Q: The target is a bacterial ArsR family transcriptional regulator: MYTGTTSKPVNTEKMQRAIFVLETLSDANSKQVLETIKGHRSTTFFELMIYTGINSEELEVLLDKLCDTGAIIQEEVGWHSRFSVDEKRLSALAACAKALARGARF

The starting design is an 81-residue minibinder: SRRRRRRRRARRLRRRFLRALRELAETLGPDDAALVQELIAEVRRARTEAGIYAPMPRFLDRHPGNPRLTAGVAIAMLEAL

Folding the sequences together gives this model.
Amino acid sequence: MYTGTTSKPVNTEKMQRAIFVLETLSDANSKQVLETIKGHRSTTFFELMIYTGINSEELEVLLDKLCDTGAIIQEEVGWHSRFSVDEKRLSALAACAKALARGARF
Amino acid sequence: SRRRRRRRRARRLRRRFLRALRELAETLGPDDAALVQELIAEVRRARTEAGIYAPMPRFLDRHPGNPRLTAGVAIAMLEAL
Repeated sequence: MYTGTTSKPVNTEKMQRAIFVLETLSDANSKQVLETIKGHRSTTFFELMIYTGINSEELEVLLDKLCDTGAIIQEEVGWHSRFSVDEKRLSALAACAKALARGARF
Repeated sequence: SRRRRRRRRARRLRRRFLRALRELAETLGPDDAALVQELIAEVRRARTEAGIYAPMPRFLDRHPGNPRLTAGVAIAMLEAL
């Protein structure tokens, strides 16, 4: 039986966005960074290096990705960036990631 | 002001999410489209950014056996953000 049920395909940009969010939020180091920021309400880059033990090059990439998903907020305070989490936005992103992972199994 | 900025952000998010949900509904069969119309009504009633986010997890909880529908709604939310 041919499955003739075809919706409009999700365009490549939407698909790439969905994959990016799923991969970023599923990453173990990203989860560690998120939990660390959440536990301290806000942190600097240096504090995150100390708390997580993740080297500066990798941490910079992780923070860029997390900001791009919207999971964390970067604010400039004096000479330093501070990172914080919007709990409701993170909850929505986590629900989206879960739904996307479930859908990808098909 | 902070209050004015929050209202503008909420209106923008609602508009974008509603647009994405209507587009999704056009791609679905009539039963699934009706479910999306219910979600649209909830989002239209929202007054805050948090109120726009909140209906989505509830929608997912109501439709656990329909991953195509719930993934479509998740994609619509990500498009709006």

How does it sit on the target?

A: Nothing here has been made or measured, so all structures and outcomes are predictions. The binder's third and fourth helices lay M56, L60, A74, L78 and their neighbors over a largely nonpolar target surface that includes A18, V21, A92, A95, C96, A99 and L100. Binder E23 and E79 form salt bridges with target K14, and binder E49 forms one with target R89.

Q: Binder L60, in helix 3, rests against target A95 and A99. Would L60->S hurt the binder's grip?

A: Yes, predicted binding weakens sharply, and no reliable bound arrangement emerges. Serine is probably too small and polar to cover the two alanines.

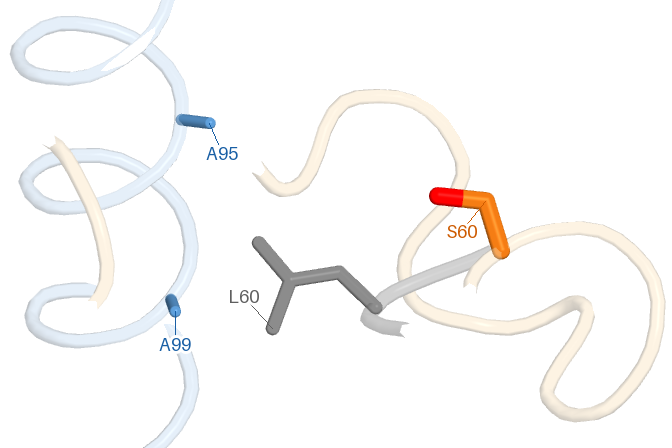
L60->S is overlaid on the parent pose beside target A95 and A99, with the old side chain gray, the new one orange and target residues blue. The close-ups each come from a single predicted structure, whose polar contacts are dashed; the description keeps to bonds found in a majority of the models.

Q: Binder E79, in helix 4, pairs with target K14. True or false: E79->Y makes a weaker binder.

A: False, it is predicted to be stronger. Tyrosine gives up the salt bridge but lies against target E13, K14 and R17. Elsewhere, binder R9 gains a salt bridge with target D86, and binder A20 meets target K14. The ring's broader coverage of these long side chains may outweigh the lost charge pair. This variant becomes the parent sequence.

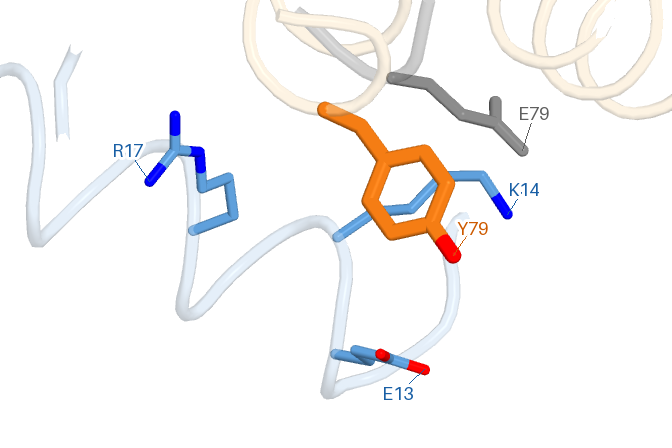
E79->Y is shown with target E13, K14 and R17.

Q: Binder Y53, in helix 3, contacts target K88, R89 and A92 and hydrogen-bonds to that arginine. Hypothetically, would Y53->D make binding worse or better?

A: Neither, by prediction, and the mutation is not kept. Aspartate only grazes target K88, which suggests that the tyrosine's contacts bring little net benefit.

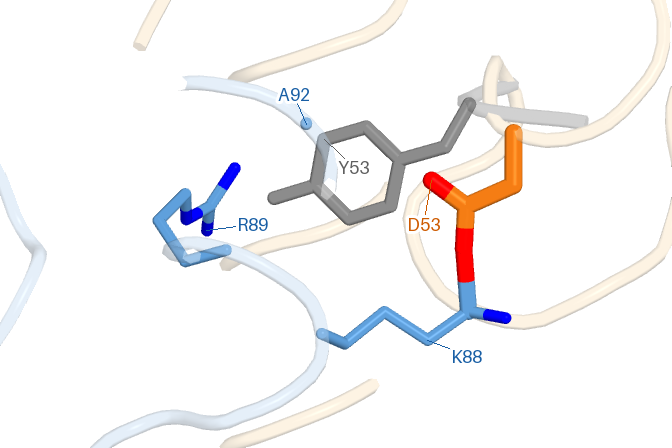
Y53->D is shown with target K88, R89 and A92.

Q: Tighter or looser binding after L60->Q, which replaces the leucine over target A95 and A99?

A: Much looser, the predictions say, with no dependable placement on the target. Glutamine is much closer to leucine in size than serine is, so nonpolar character seems to matter here.

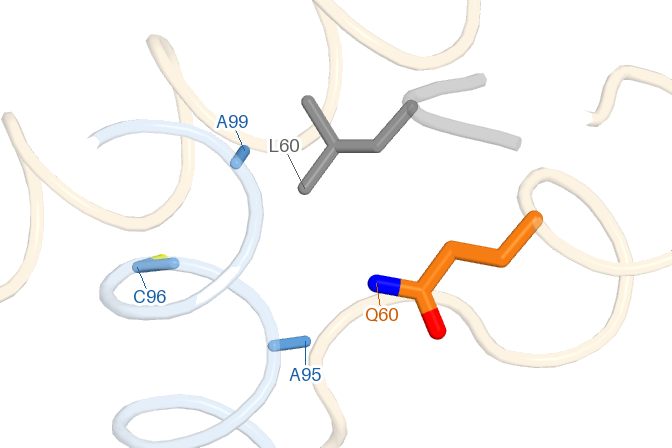
L60->Q is overlaid on the parent pose near target A95, C96 and A99.

Q: Binder L78, in helix 4, nestles against target A18, V21 and C96, and its backbone hydrogen-bonds to target R17. If L78->P were the only difference from the parent sequence, would binding remain the same?

A: No, it is expected to decrease. Proline keeps the hydrogen bond and touches target L93 and C96, but loses A18 and V21. The contacts recently gained by binder R9 and A20 also disappear. Proline likely lacks the reach of leucine and may distort the helix.

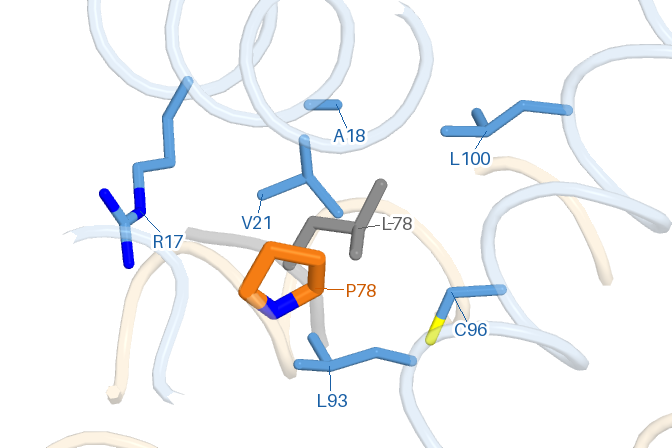
L78->P is shown with target R17, A18, V21, L93, C96 and L100.

Q: The binder's C-terminal L81 touches target R89 and L93, with a backbone hydrogen bond to that arginine. Does L81->P retain, exceed or fall short of the parent sequence's binding?

A: It falls far short in the predictions, yielding no convincing complex. Proline may both uncover target L93 and restrict the backbone that reaches target R89.

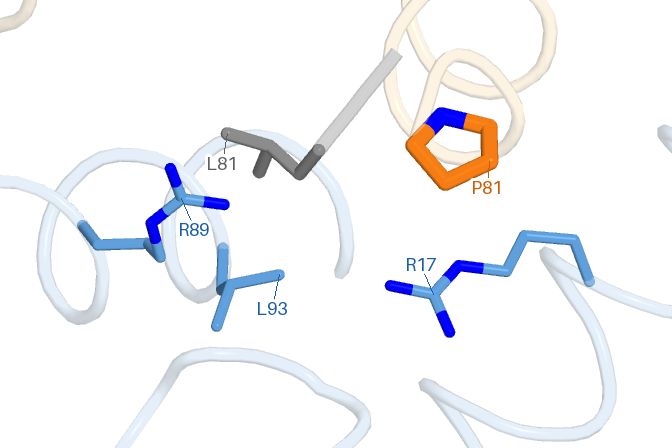
L81->P is overlaid on the parent pose near target R17, R89 and L93.

Q: Binder E26, in helix 1, has no consistent target contact. Would E26->L hurt the grip?

A: No, computed binding holds steady, although binder A20 loses touch with target K14. Leucine finds no lasting partner either, which probably explains the indifference. The parent sequence keeps E26.

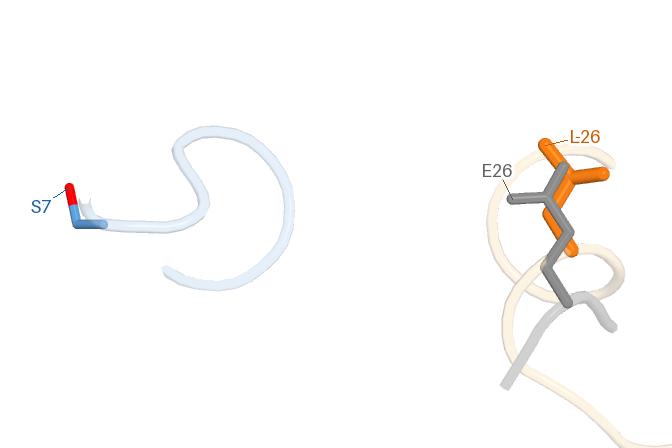
E26->L is shown with target S7.

Q: True or false: Y53->I, removing the tyrosine that contacts target K88, R89 and A92, weakens binding.

A: False, modelled binding strengthens, and the mutation joins E79->Y in the parent sequence. Isoleucine merely brushes those residues and loses the hydrogen bond, so the contacts do not explain the gain. Since aspartate makes little difference, a compact nonpolar side chain may simply suit this helical position.

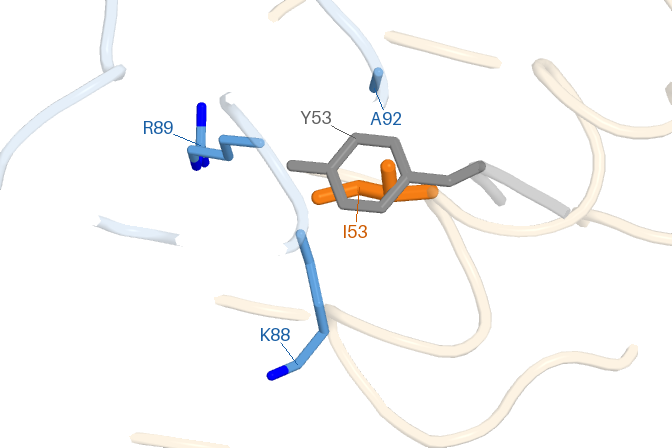
Y53->I is shown with target K88, R89 and A92.

Q: Binder L78 now touches target A18, V21, L93 and C96, with its backbone still bonded to target R17. Would L78->Q make binding worse or better?

A: Worse, as predicted for this pose. Glutamine hydrogen-bonds to target R17 and keeps V21, L93 and C96, but loses A18. Binder I75 picks up target M15, while binder A74 loses target L100. Burying a polar amide in this greasy patch is probably costly.

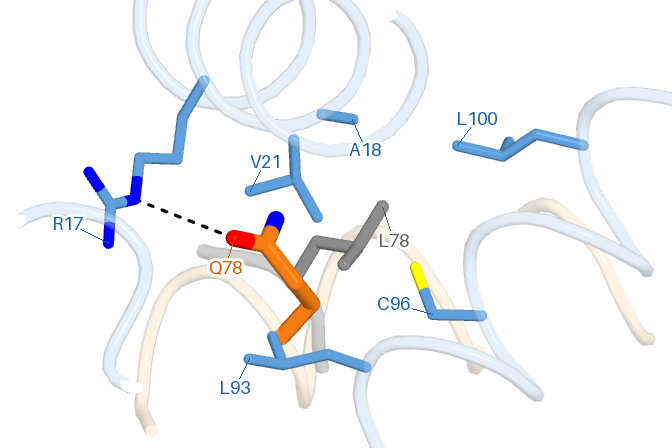
L78->Q is shown with target R17, A18, V21, L93, C96 and L100.

Q: Binder M56, in helix 3, lies on target A92 and C96. Tighter or looser after M56->Y?

A: Far looser, by prediction. Tyrosine contacts target A95 and C96 and hydrogen-bonds to the latter's backbone. Meanwhile, binder Y79 loses its contact with target R17 and a hydrogen bond to target E13. The rigid ring may push the binder out of position where flexible methionine fits.

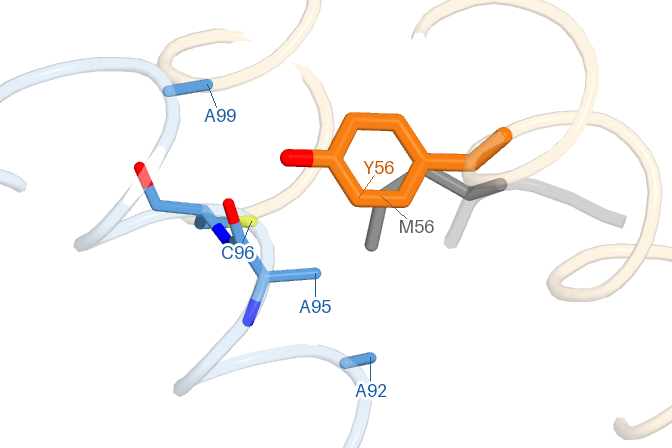
M56->Y is shown with target A92, A95, C96 and A99.

Q: If L78->K alone replaced the leucine against target A18, V21, L93 and C96, would binding remain the same?

A: No, it is expected to drop steeply, and the bound position becomes uncertain. Lysine presumably brings a charge that these nonpolar neighbors cannot stabilize.

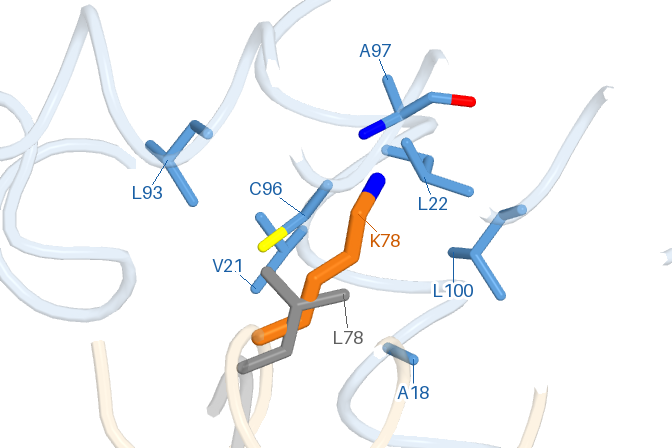
L78->K is overlaid on the parent pose near target A18, V21, L22, L93, C96, A97 and L100.

Q: Binder P57, in helix 3, sits against target A92 and A95. Does P57->L retain, exceed or fall short of the parent sequence's binding?

A: Its computed binding falls short. Leucine keeps only target A92, and binder M56 loses target A92 and C96. The larger side chain may dislodge its neighbor.

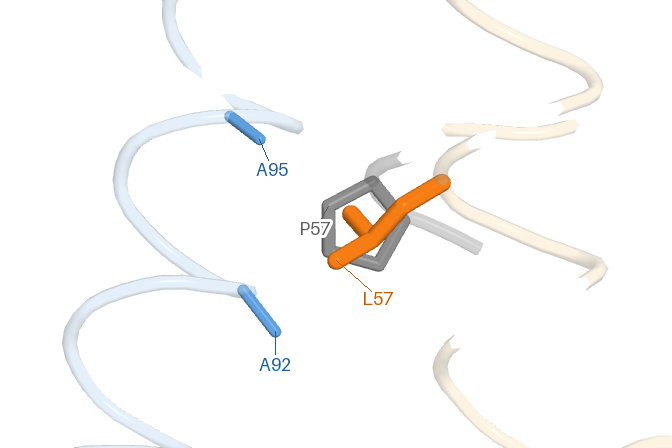
P57->L is shown with target A92 and A95.

Q: Would L78->D, at the leucine touching target A18, V21, L93 and C96, hurt the grip?

A: Yes, predicted binding weakens greatly, with no trustworthy docking. Both charges fare worse here than glutamine or proline, pointing to the cost of taking a charged group out of water.

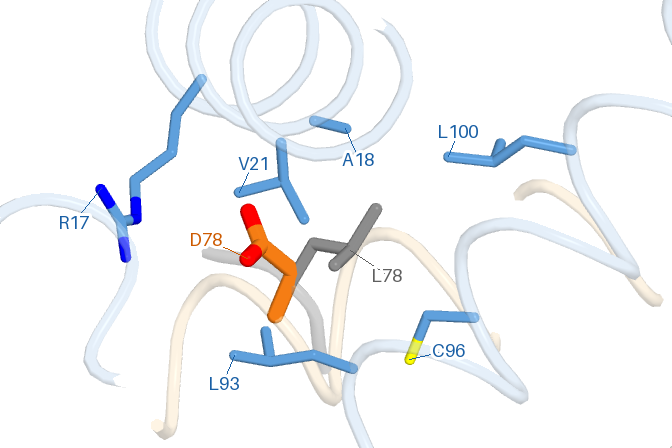
L78->D is overlaid on the parent pose near target R17, A18, V21, L93, C96 and L100.

Q: Binder P64 lies in a loop with no regular target contact. True or false: P64->E makes a weaker binder.

A: False, it is predicted to be stronger, and the parent sequence takes up this mutation. Glutamate just reaches target R102, while binder Y79 loses its hydrogen bond to target E13 and its contact with target R17. Charge attraction or a freer loop could help, but so faint a contact does not settle the cause.

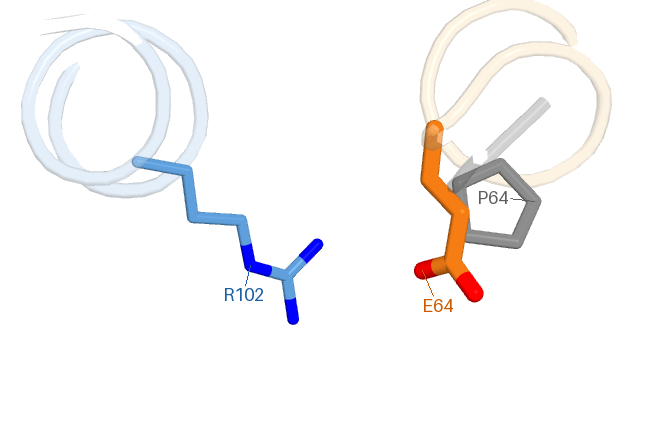
P64->E is shown with target R102.

Q: Binder G51, in helix 3, has no lasting contact with the target. Hypothetically, would G51->D make binding worse or better?

A: Neither, in the predictions. Aspartate also finds no steady partner, probably because the position lies outside the interface. Glycine stays.

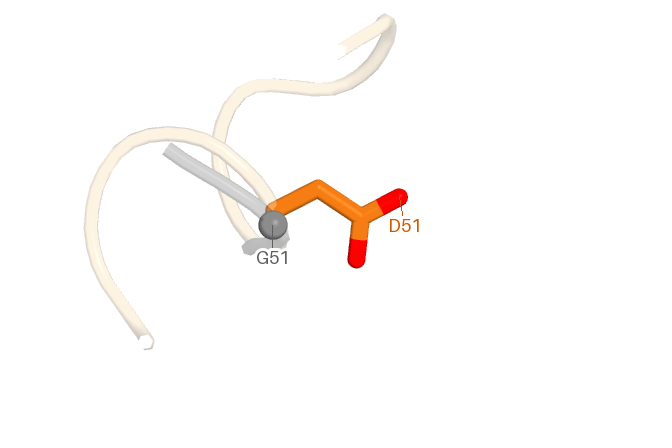
G51->D is shown with no target residue close enough to draw.

Q: In the current parent sequence, binder P57 no longer touches the target consistently. Tighter or looser after P57->I?

A: Looser, as modelled. Isoleucine meets target A92 and A95, binder I53 gains target K88, and binder Y79 regains target R17. Yet binder M56 again loses target A92 and C96, as it does with P57->L. Keeping the methionine seated appears to matter more than adding these contacts.

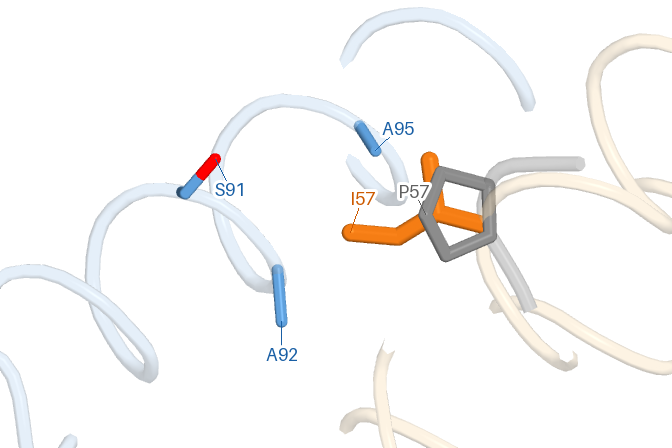
P57->I is shown with target S91, A92 and A95.

Q: Binder R68, in helix 4, has no persistent target partner. If R68->Q were the only difference, would binding remain the same?

A: Yes, it is expected to stay about the same, likely because glutamine does not engage the target either. The mutation is not carried forward.

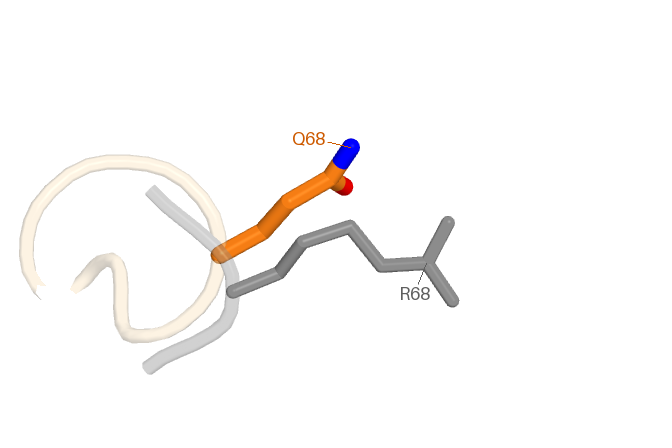
R68->Q is shown with no target residue near enough to draw.

Q: Which design comes out best overall?

A: E79->Y/Y53->I/P64->E, which is predicted to bind far better than the start and has a confidently modelled interface: SRRRRRRRRARRLRRRFLRALRELAETLGPDDAALVQELIAEVRRARTEAGIIAPMPRFLDRHEGNPRLTAGVAIAMLYAL

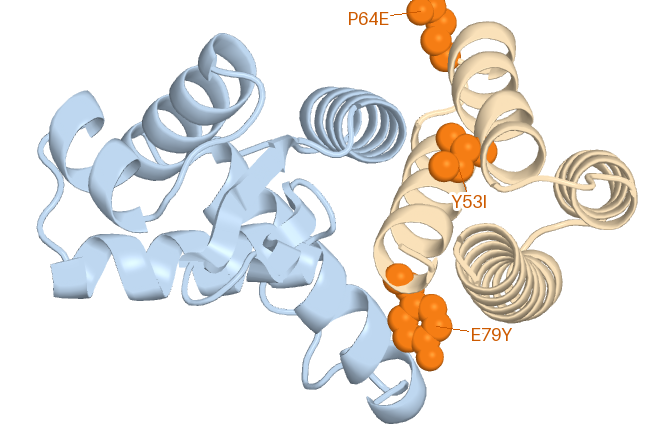
The final complex shows the target in pale blue and the binder in pale orange, with binder I53, E64 and Y79 as orange spheres.

Q: What does this target want from a binder?

A: The predictions favor a nonpolar center: binder L78 against target A18, V21, L93 and C96, binder L60 over target A95 and A99, flexible binder M56 on target A92 and C96, and binder L81 against target R89 and L93. Around it, they favor tyrosine at binder position 79, isoleucine at 53 and glutamate at 64, though the reasons for the latter two are unclear. Binder R9, E23 and E49 form salt bridges with target D86, K14 and R89, respectively, but no variant isolates their worth.

They disfavor polar side chains at binder positions 60 and 78, especially charges at 78, along with proline at 78 or 81, tyrosine at 56, and bulkier replacements for P57. The mutations at binder positions 26, 51 and 68 leave predicted binding about where it is.